# An antibody Fv against a C_GCAxxG_C_C family protein

An arginine on a helix near the N terminus is the landmark of this site on a C_GCAxxG_C_C family protein from Eubacteriales. The site also takes in helical glutamates, several leucines and the charged C-terminal tail.

Target sequence: MDHTKRAQALRDVKERHYNCCQAALLPFAEEQGLDHEDICRLAAQFGAGMRRGSVCGAATGGLMALGLLGADEETAVEFQRRFRARAGAMDCRDLLEAAQKQGEEKKPHCDRVVALAVALVDELTAGKER

Starting Fv: VH: EVQLVQSGAEVKKPGESLKISCKGSGYSSTHNVIGWVRQMPGKGLEWMGIIIFIINLARYSPSFQGQVTISADKSITTAYLQWSSLKASDTAMYYCARIIGFGNLGYWGQGTLVTVSS VL: DIVMTQTPLSSPVTLGQPASISCRSSQSVLDDAGLQFLSWLQQRPGQPPRLLIYDASDRFSGVPDRFSGSGAGTDFTLKISRVEAEDVGVYYCMQNYKRPFTFGGGTKVEIK

The two are predicted to dock like this:
């Protein structure tokens, strides 16, 4: 199944909020047979840059997914490099400030950053059978 | 191609131990989730449990908790189903299946017939 | 546990005619993000099961398009548009939404 499509579907749920870390991580964790609610609890405190505007929850969720998939340190460093290059920063605070200056609403911005993190995990694990 | 090859048929007596195997090939061994399914003679399918290779975690259906042990050896891409003391009621066909996507039993072993008779 | 109930128990079908199998779950197998955690398996005589349909309606690789799945929430249907001799066997629905995963009791399709 398409990981990006699943992540967006989670972000579109109205009855419950899936934070950026949960949404980026869940598609990969579920595919590995891990329990949906256990992962939600694991990732709960990483929203909003660990509730303080620090490292973007989507980037954190992507790095956790890479770890789950057995990626090495070099791959994790490359994830961060590509994330910074395409998103413009790593920290939730900086990303939201940049989005605000460009007139972008918070929700569409966060969804786009989740999609970026998921796509990067897919890129960096392509050609490696999972 | 993806294949799951199970160990051969077993004929046992009540009280004996048994460990049957399910060896996977044709896919990356980095991540593997294997489920076990029982089919008693003339009956339907029963979910027994799974082994999640990456974290070496077995999860059991409540009916089978404490009755069997599910385990894995990642180095040879093999899952195991094990009894410490067989009962006549354990007579059944046992299948392994590789879980893919979001919980789908996409690839199946050929089955291992276990016969336990007094 | 989610109980899966299949009907009919047996479906004798004339070769080339359609067959329809129902599966009802005791709880919804739809998650809050819109996935239907329902699959259909086929077990031909003397063979292991094989996956036909996942996510309620998606055909697995190599499955002929005469097999189709439909339904939502608690009520699901597997249809075979034109039954062939090789379709004889037992069909199971399965939910993979909540642990433990559970199967329906099976529906035997046979040629009359």

The structures here are models, so every effect on binding is predicted rather than measured. Numbering is sequential along each chain. Each round modifies the working design, the best so far, and its substitutions carry forward only if favored.

## The CDR3 loops and CDR-L1

Round 1 puts glutamate in place of heavy-chain Gly101, which grazes target Glu30 and Glu31, and histidine in place of light-chain Arg99, which hydrogen-bonds to the target's Gly33 backbone. The calculation disfavors the pair and finds no reliable pose. Repulsion between glutamates or loss of the backbone bond could be responsible.

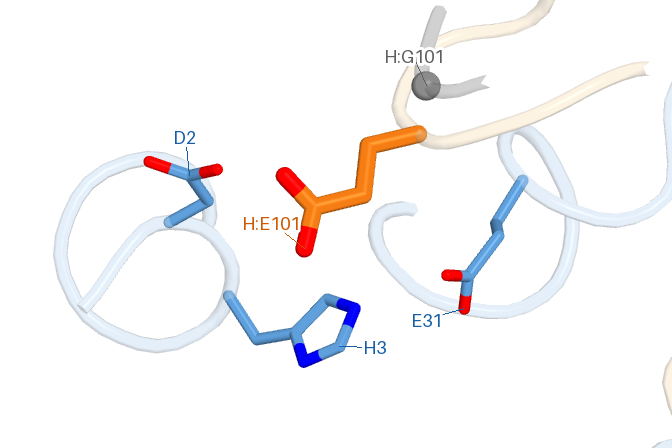
Glutamate in place of heavy-chain Gly101 near target Asp2, His3 and Glu31, with the old residue gray, the new orange and the target's blue. These views use one predicted model apiece and draw its polar contacts as dashes; the text goes by what most predictions agree on, which may be fewer bonds.

Round 2 tries lysine in place of heavy-chain Ser28, proline in place of heavy-chain Gly101 and histidine in place of light-chain Phe37. The originals lightly touch the target's tail, Glu30 and Glu31, and Arg6, respectively. This set is disfavored. Its placement is uncertain, and such faint contacts do not explain why.

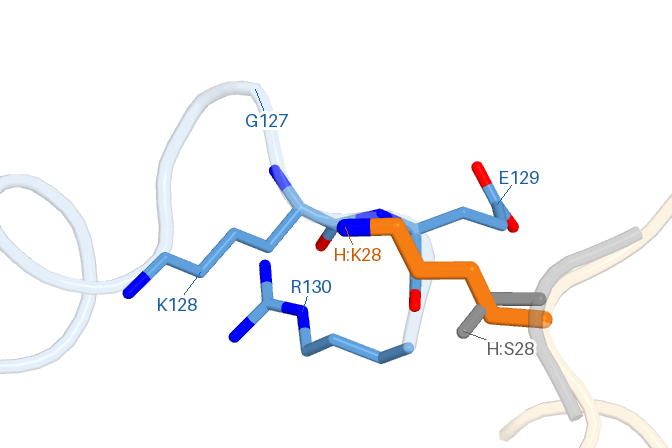
Lysine in place of heavy-chain Ser28, overlaid on the earlier pose beside target Lys128, Glu129 and Arg130.

Round 3 has threonine in place of light-chain Asp32, which rests against target Val13 and Tyr18 and hydrogen-bonds to that tyrosine. The substitution is disfavored, and no dependable complex emerges. Neutral, branched threonine probably cannot reproduce the carboxylate's bond to Tyr18.

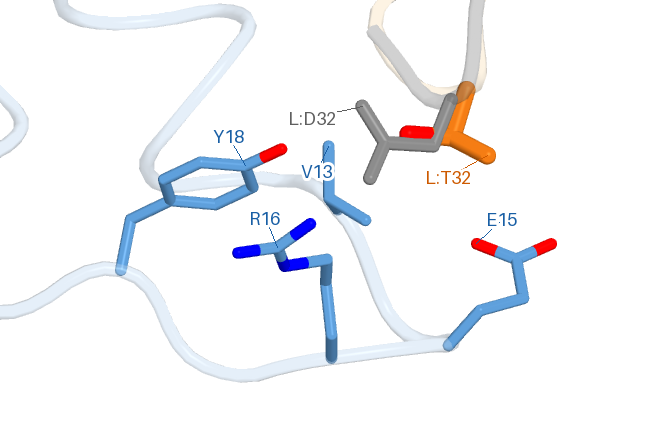
Threonine in place of light-chain Asp32, with target Val13, Arg16 and Tyr18.

## The target's tail and leucine patch

Round 4 places arginine in place of heavy-chain His31, which lies against target Gln32 and Leu69 and bonds to the Leu69 backbone. The calculation favors it, and it enters the working design. The arginine stays against Leu69 and forms a salt bridge with target Glu129, so its length and charge appear to bring the tail within reach.

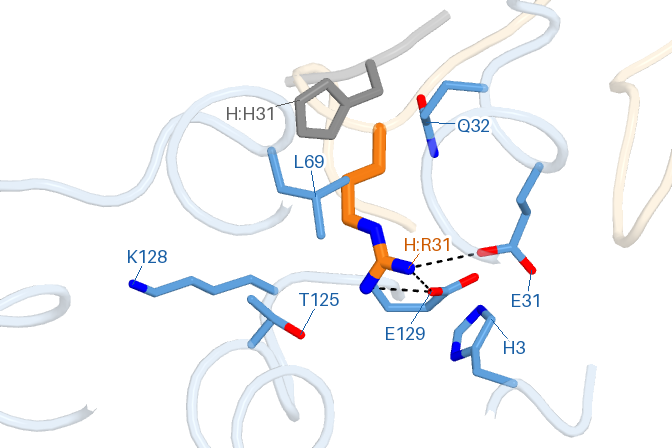
Arginine in place of heavy-chain His31, with target Gln32, Leu69 and Glu129.

Round 5 combines leucine in place of heavy-chain Ile55, isoleucine in place of heavy-chain Phe102 and proline in place of light-chain Ala33. On the target, Ile55 skims Leu34, Phe102 covers Met1, Arg6, Pro27 and Glu30, and Ala33 meets Ala9 and Leu10. The combination is favored and carried forward.

Leu55 now nestles against target Leu34 and Leu68, while heavy-chain Ile54 leaves Leu68. Ile102 keeps all its predecessor's partners but Pro27, Pro33 adds target Val13, and heavy-chain Arg31 gains a backbone hydrogen bond with target Gln32. A better hydrophobic fit is plausible, though no single substitution can take the credit.

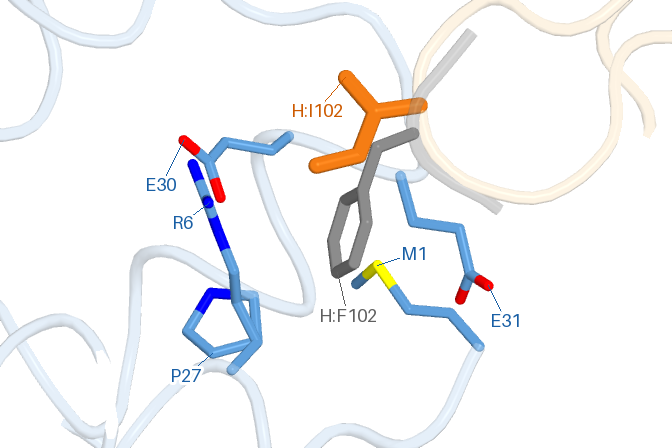
Isoleucine in place of heavy-chain Phe102, among target Met1, Arg6, Pro27 and Glu30.

## CDR-H3 and its flanking loops

Round 6 pairs proline in place of heavy-chain Gly101 with glutamate in place of light-chain Asp32. The glycine brushes target Met1 and Glu31, while the aspartate touches target Val13, bonds to Tyr18 and here forms a salt bridge with Arg16. The pair is strongly disfavored, with no convincing pose. Proline may forbid a loop shape that glycine allows, but the effects are not separated.

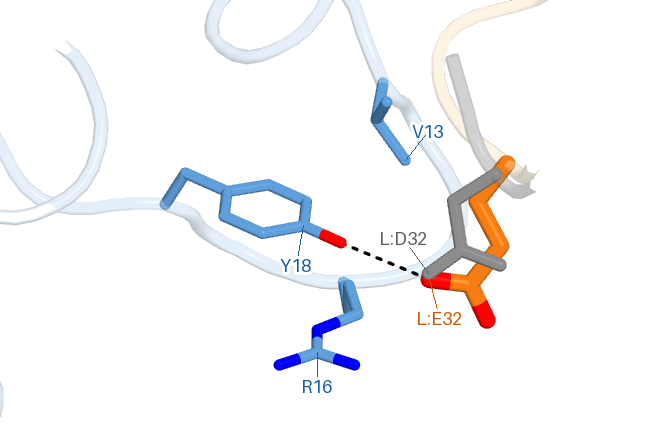
Glutamate in place of light-chain Asp32, beside target Val13, Arg16 and Tyr18.

In round 7 the heavy chain takes serine in place of Ile54, which leans on target Leu69, and isoleucine in place of Gly101, near target Met1 and Glu31. The calculation heavily disfavors this variant and cannot place it reliably. Serine would give up hydrophobic contact, and isoleucine may crowd CDR-H3.

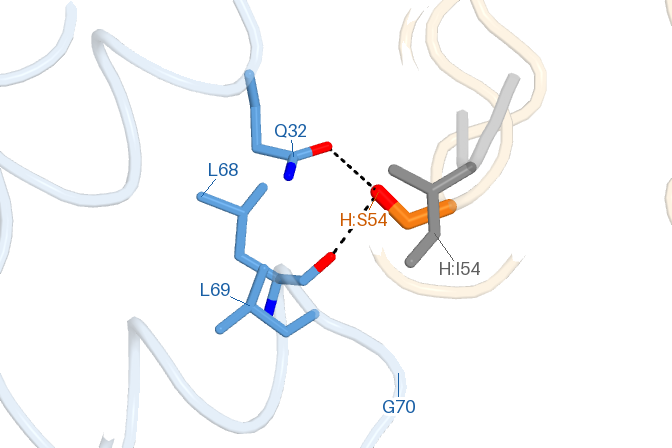
Serine in place of heavy-chain Ile54, near target Gln32, Leu68 and Leu69.

## Around target Arg6

Round 8 tests glutamine in place of light-chain Asp31, the salt-bridge partner of target Arg6. It is disfavored by a wide margin. Glutamine hydrogen-bonds to target Arg6 and His36, and light-chain Leu35 settles against Arg6, yet these neutral contacts apparently cannot replace the charge pair.

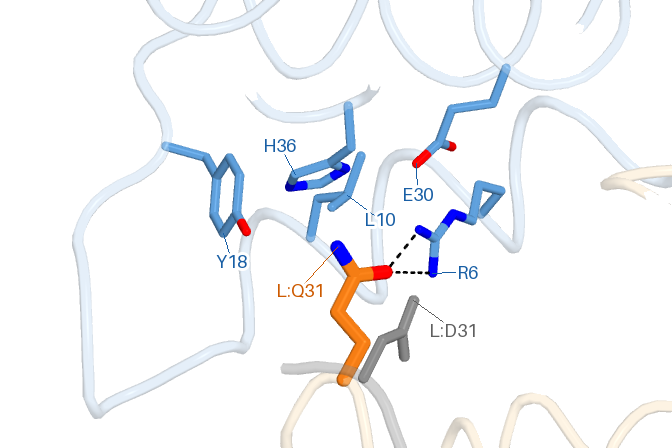
Glutamine in place of light-chain Asp31, with target Arg6 and His36.

Round 9 gives the light chain alanine in place of Pro33, which contacts target Ala9, Leu10 and Val13, and glutamine in place of Leu35, which only grazes Arg6. The calculation favors the pair, and both join the working design. The restored alanine keeps Ala9 and Leu10 but loses Val13, while Gln35 hydrogen-bonds to Arg6. An amide likely suits the arginine's polar tip better than leucine does, although removing proline may also contribute.

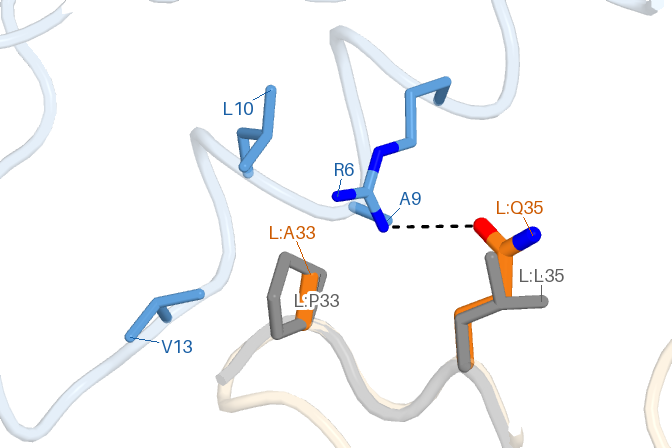
Alanine in place of light-chain Pro33 and glutamine in place of light-chain Leu35, along target Arg6, Ala9, Leu10 and Val13.

Round 10 puts aspartate in place of light-chain Gln35, that hydrogen-bond partner of target Arg6. The result is disfavored, even though aspartate makes a salt bridge to the arginine. With light-chain Asp31 already paired there, another carboxylate may cost more in repulsion and lost hydration than it returns.

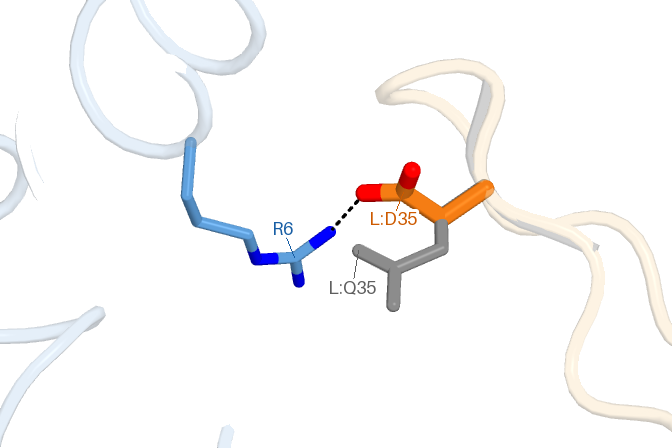
Aspartate in place of light-chain Gln35, next to target Arg6.

## The CDR1 loops

Round 11 brings histidine in place of heavy-chain Arg31, asparagine in place of heavy-chain Val33 and glutamate in place of light-chain Asp32. Arg31 now touches target Leu69 and makes backbone hydrogen bonds with Gln32, Thr125 and Lys128. Val33 sits against target Gln32, and Asp32 engages target Val13 and Tyr18. The calculation disfavors the set.

His31 contacts only target Glu31, Asn33 bonds to the target's Gln32 backbone, and Glu32 keeps the aspartate's partners while adding a salt bridge to target Arg16. Heavy-chain Ile54 and Leu55 lose target Leu69 and Leu68, respectively. Losses at the tail and leucines seem to outweigh the gains. Because glutamate permits a pose here, proline becomes the likelier culprit in round 6.

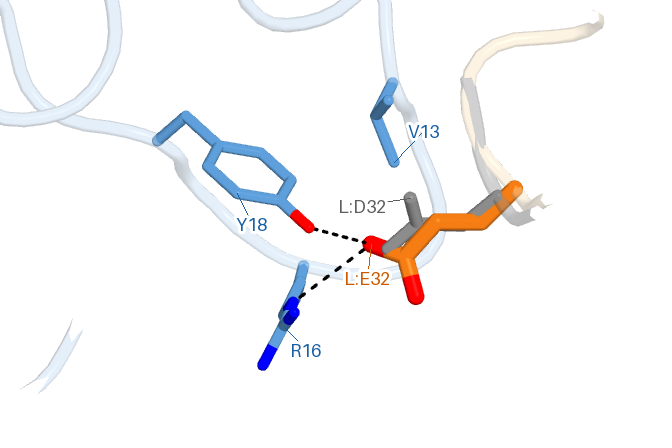
Glutamate in place of light-chain Asp32, facing target Val13, Arg16 and Tyr18.

Round 12 uses arginine in place of heavy-chain Thr30, serine in place of heavy-chain Arg31 and tyrosine in place of light-chain Phe37. Thr30 hydrogen-bonds to target Glu129, Arg31 spans target Gln32, Leu69 and the tail, and Phe37 skims target Arg6. Together they are disfavored.

Arg30 reaches target Leu69 and Lys128, Ser31 bonds to target Gln32, and Tyr37 bonds to Arg6, which loses contact with heavy-chain Ile102. The new interactions probably do not repay the hydrogen bonds surrendered along the tail.

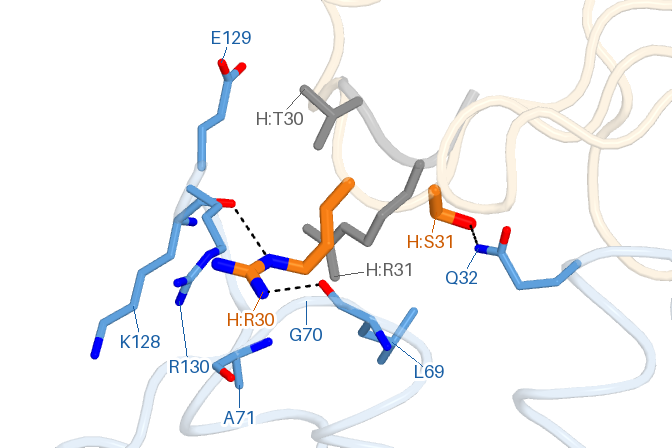
Arginine in place of heavy-chain Thr30 and serine in place of heavy-chain Arg31, with target Gln32, Leu69, Lys128 and Glu129.

## The target's Gly33 loop and nearby helices

Round 13 introduces tyrosine in place of both heavy-chain Ser28 and Ile102, plus serine in place of light-chain Arg99. On the target, Ser28 bonds to Glu129, Ile102 contacts Met1, Arg6 and Glu30, and Arg99 bonds to the Gly33 backbone. The calculation strongly disfavors this variant.

Tyr28 shifts to the target backbone from Thr125 to Gly127, Tyr102 trades Met1 for Pro27 and Glu31, and Ser99 makes no lasting contact. Serine is presumably too short to reach Gly33, though either tyrosine could share the blame.

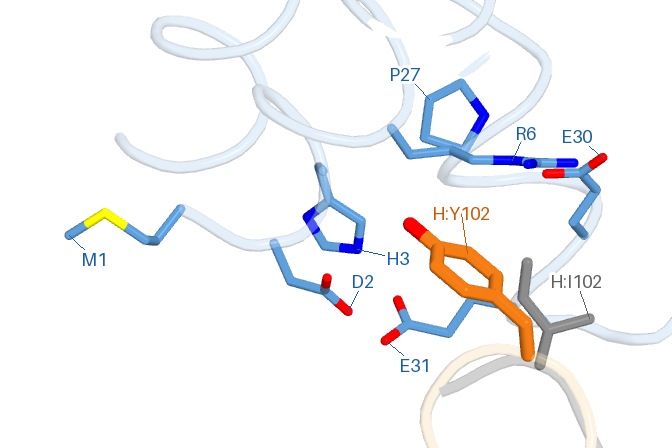
Tyrosine in place of heavy-chain Ile102, among target Met1, Arg6, Pro27, Glu30 and Glu31.

Round 14 has histidine in place of heavy-chain Ile54, which rests on target Leu69, and asparagine in place of light-chain Arg99, the partner of target Gly33. The pair is disfavored. His54 hardly reaches Leu69, and Asn99 finds no stable partner. Heavy-chain Arg59 takes over the Gly33 bond, but heavy-chain Ile52 loses Gly33 and heavy-chain Arg31 loses its backbone bond with target Gln32, suggesting a looser fit.

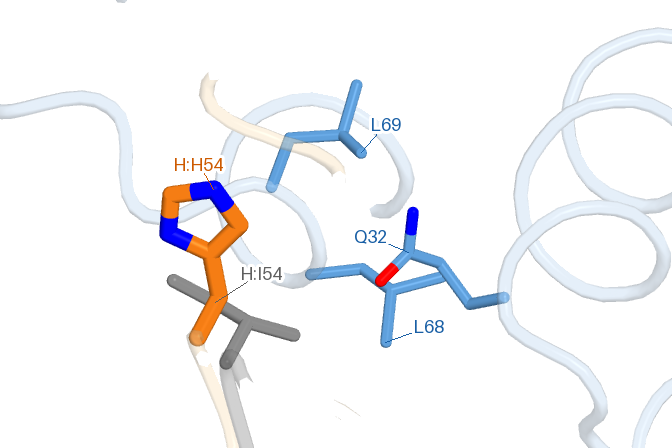
Histidine in place of heavy-chain Ile54, beside target Gln32, Leu68 and Leu69.

Round 15 gives the heavy chain arginine in place of Ser29 and phenylalanine in place of both Gly101 and Ile102. Ser29 brushes target Glu129, Gly101 brushes target Met1 and Glu31, and Ile102 lies against Met1, Arg6 and Glu30. The set is heavily disfavored and yields no trustworthy pose. The starting design accommodates Phe102, so suspicion falls more on bulk at 101 or on Arg29.

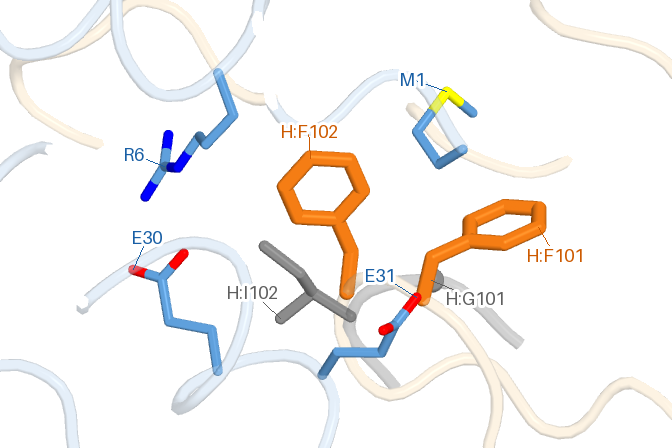
Phenylalanine in place of heavy-chain Gly101 and Ile102, with target Met1, Arg6, Glu30 and Glu31.

Round 16 tries histidine in place of heavy-chain Gly101, still close to target Met1 and Glu31, and isoleucine in place of light-chain Ala33, which meets target Ala9 and Leu10. The calculation disfavors them by a large margin and leaves the pose unresolved. Either larger side chain could crowd the helix it faces.

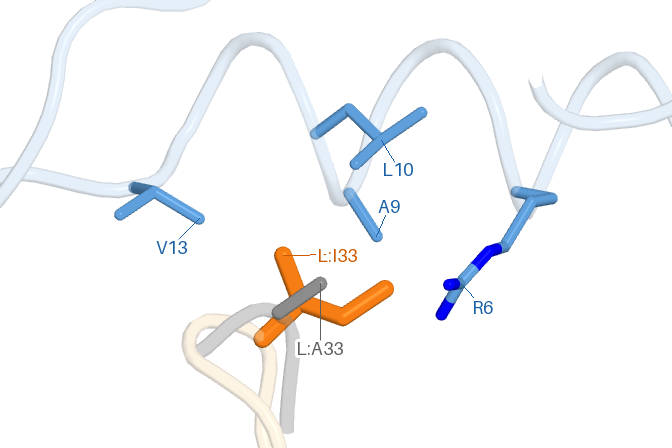
Isoleucine in place of light-chain Ala33, near target Ala9, Leu10 and Val13.

## The whole interface

The best design overall comes from round 9 and is strongly favored over the start, with a confidently modeled interface. It differs by heavy-chain Arg31, Leu55 and Ile102 and light-chain Gln35.

Final Fv: VH: EVQLVQSGAEVKKPGESLKISCKGSGYSSTRNVIGWVRQMPGKGLEWMGIIIFILNLARYSPSFQGQVTISADKSITTAYLQWSSLKASDTAMYYCARIIGIGNLGYWGQGTLVTVSS VL: DIVMTQTPLSSPVTLGQPASISCRSSQSVLDDAGQQFLSWLQQRPGQPPRLLIYDASDRFSGVPDRFSGSGAGTDFTLKISRVEAEDVGVYYCMQNYKRPFTFGGGTKVEIK

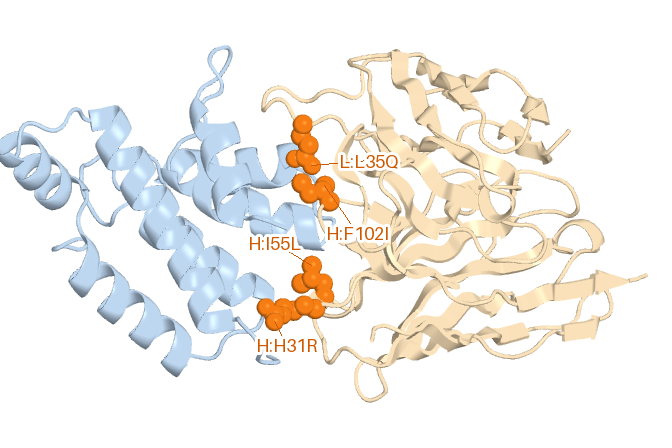
The final complex, with the target pale blue, the binder pale orange and side chains that differ from the start as orange spheres.

The predictions favor meeting target Arg6 with a carboxylate at light-chain 31 and a neutral amide, rather than another acid, at light-chain 35. They also prefer aspartate over threonine at light-chain 32, facing target Tyr18, and arginine at heavy-chain 31, reaching from target Leu69 to the tail. Single substitutions support each of these choices.

Combined substitutions suggest, less firmly, aliphatic side chains at heavy-chain 54 and 55 for the target's leucines and at heavy-chain 102 for target Met1, Arg6 and Glu30. They also favor small hydroxyl residues at heavy-chain 28 and 30 for target Glu129, and arginine at light-chain 99 for the target's Gly33 backbone.

The predictions argue against replacing heavy-chain Gly101: every variant that does so lacks a reliable pose, although none changes it alone. They also discourage adding polar contacts at the expense of existing packing and bonds to the tail.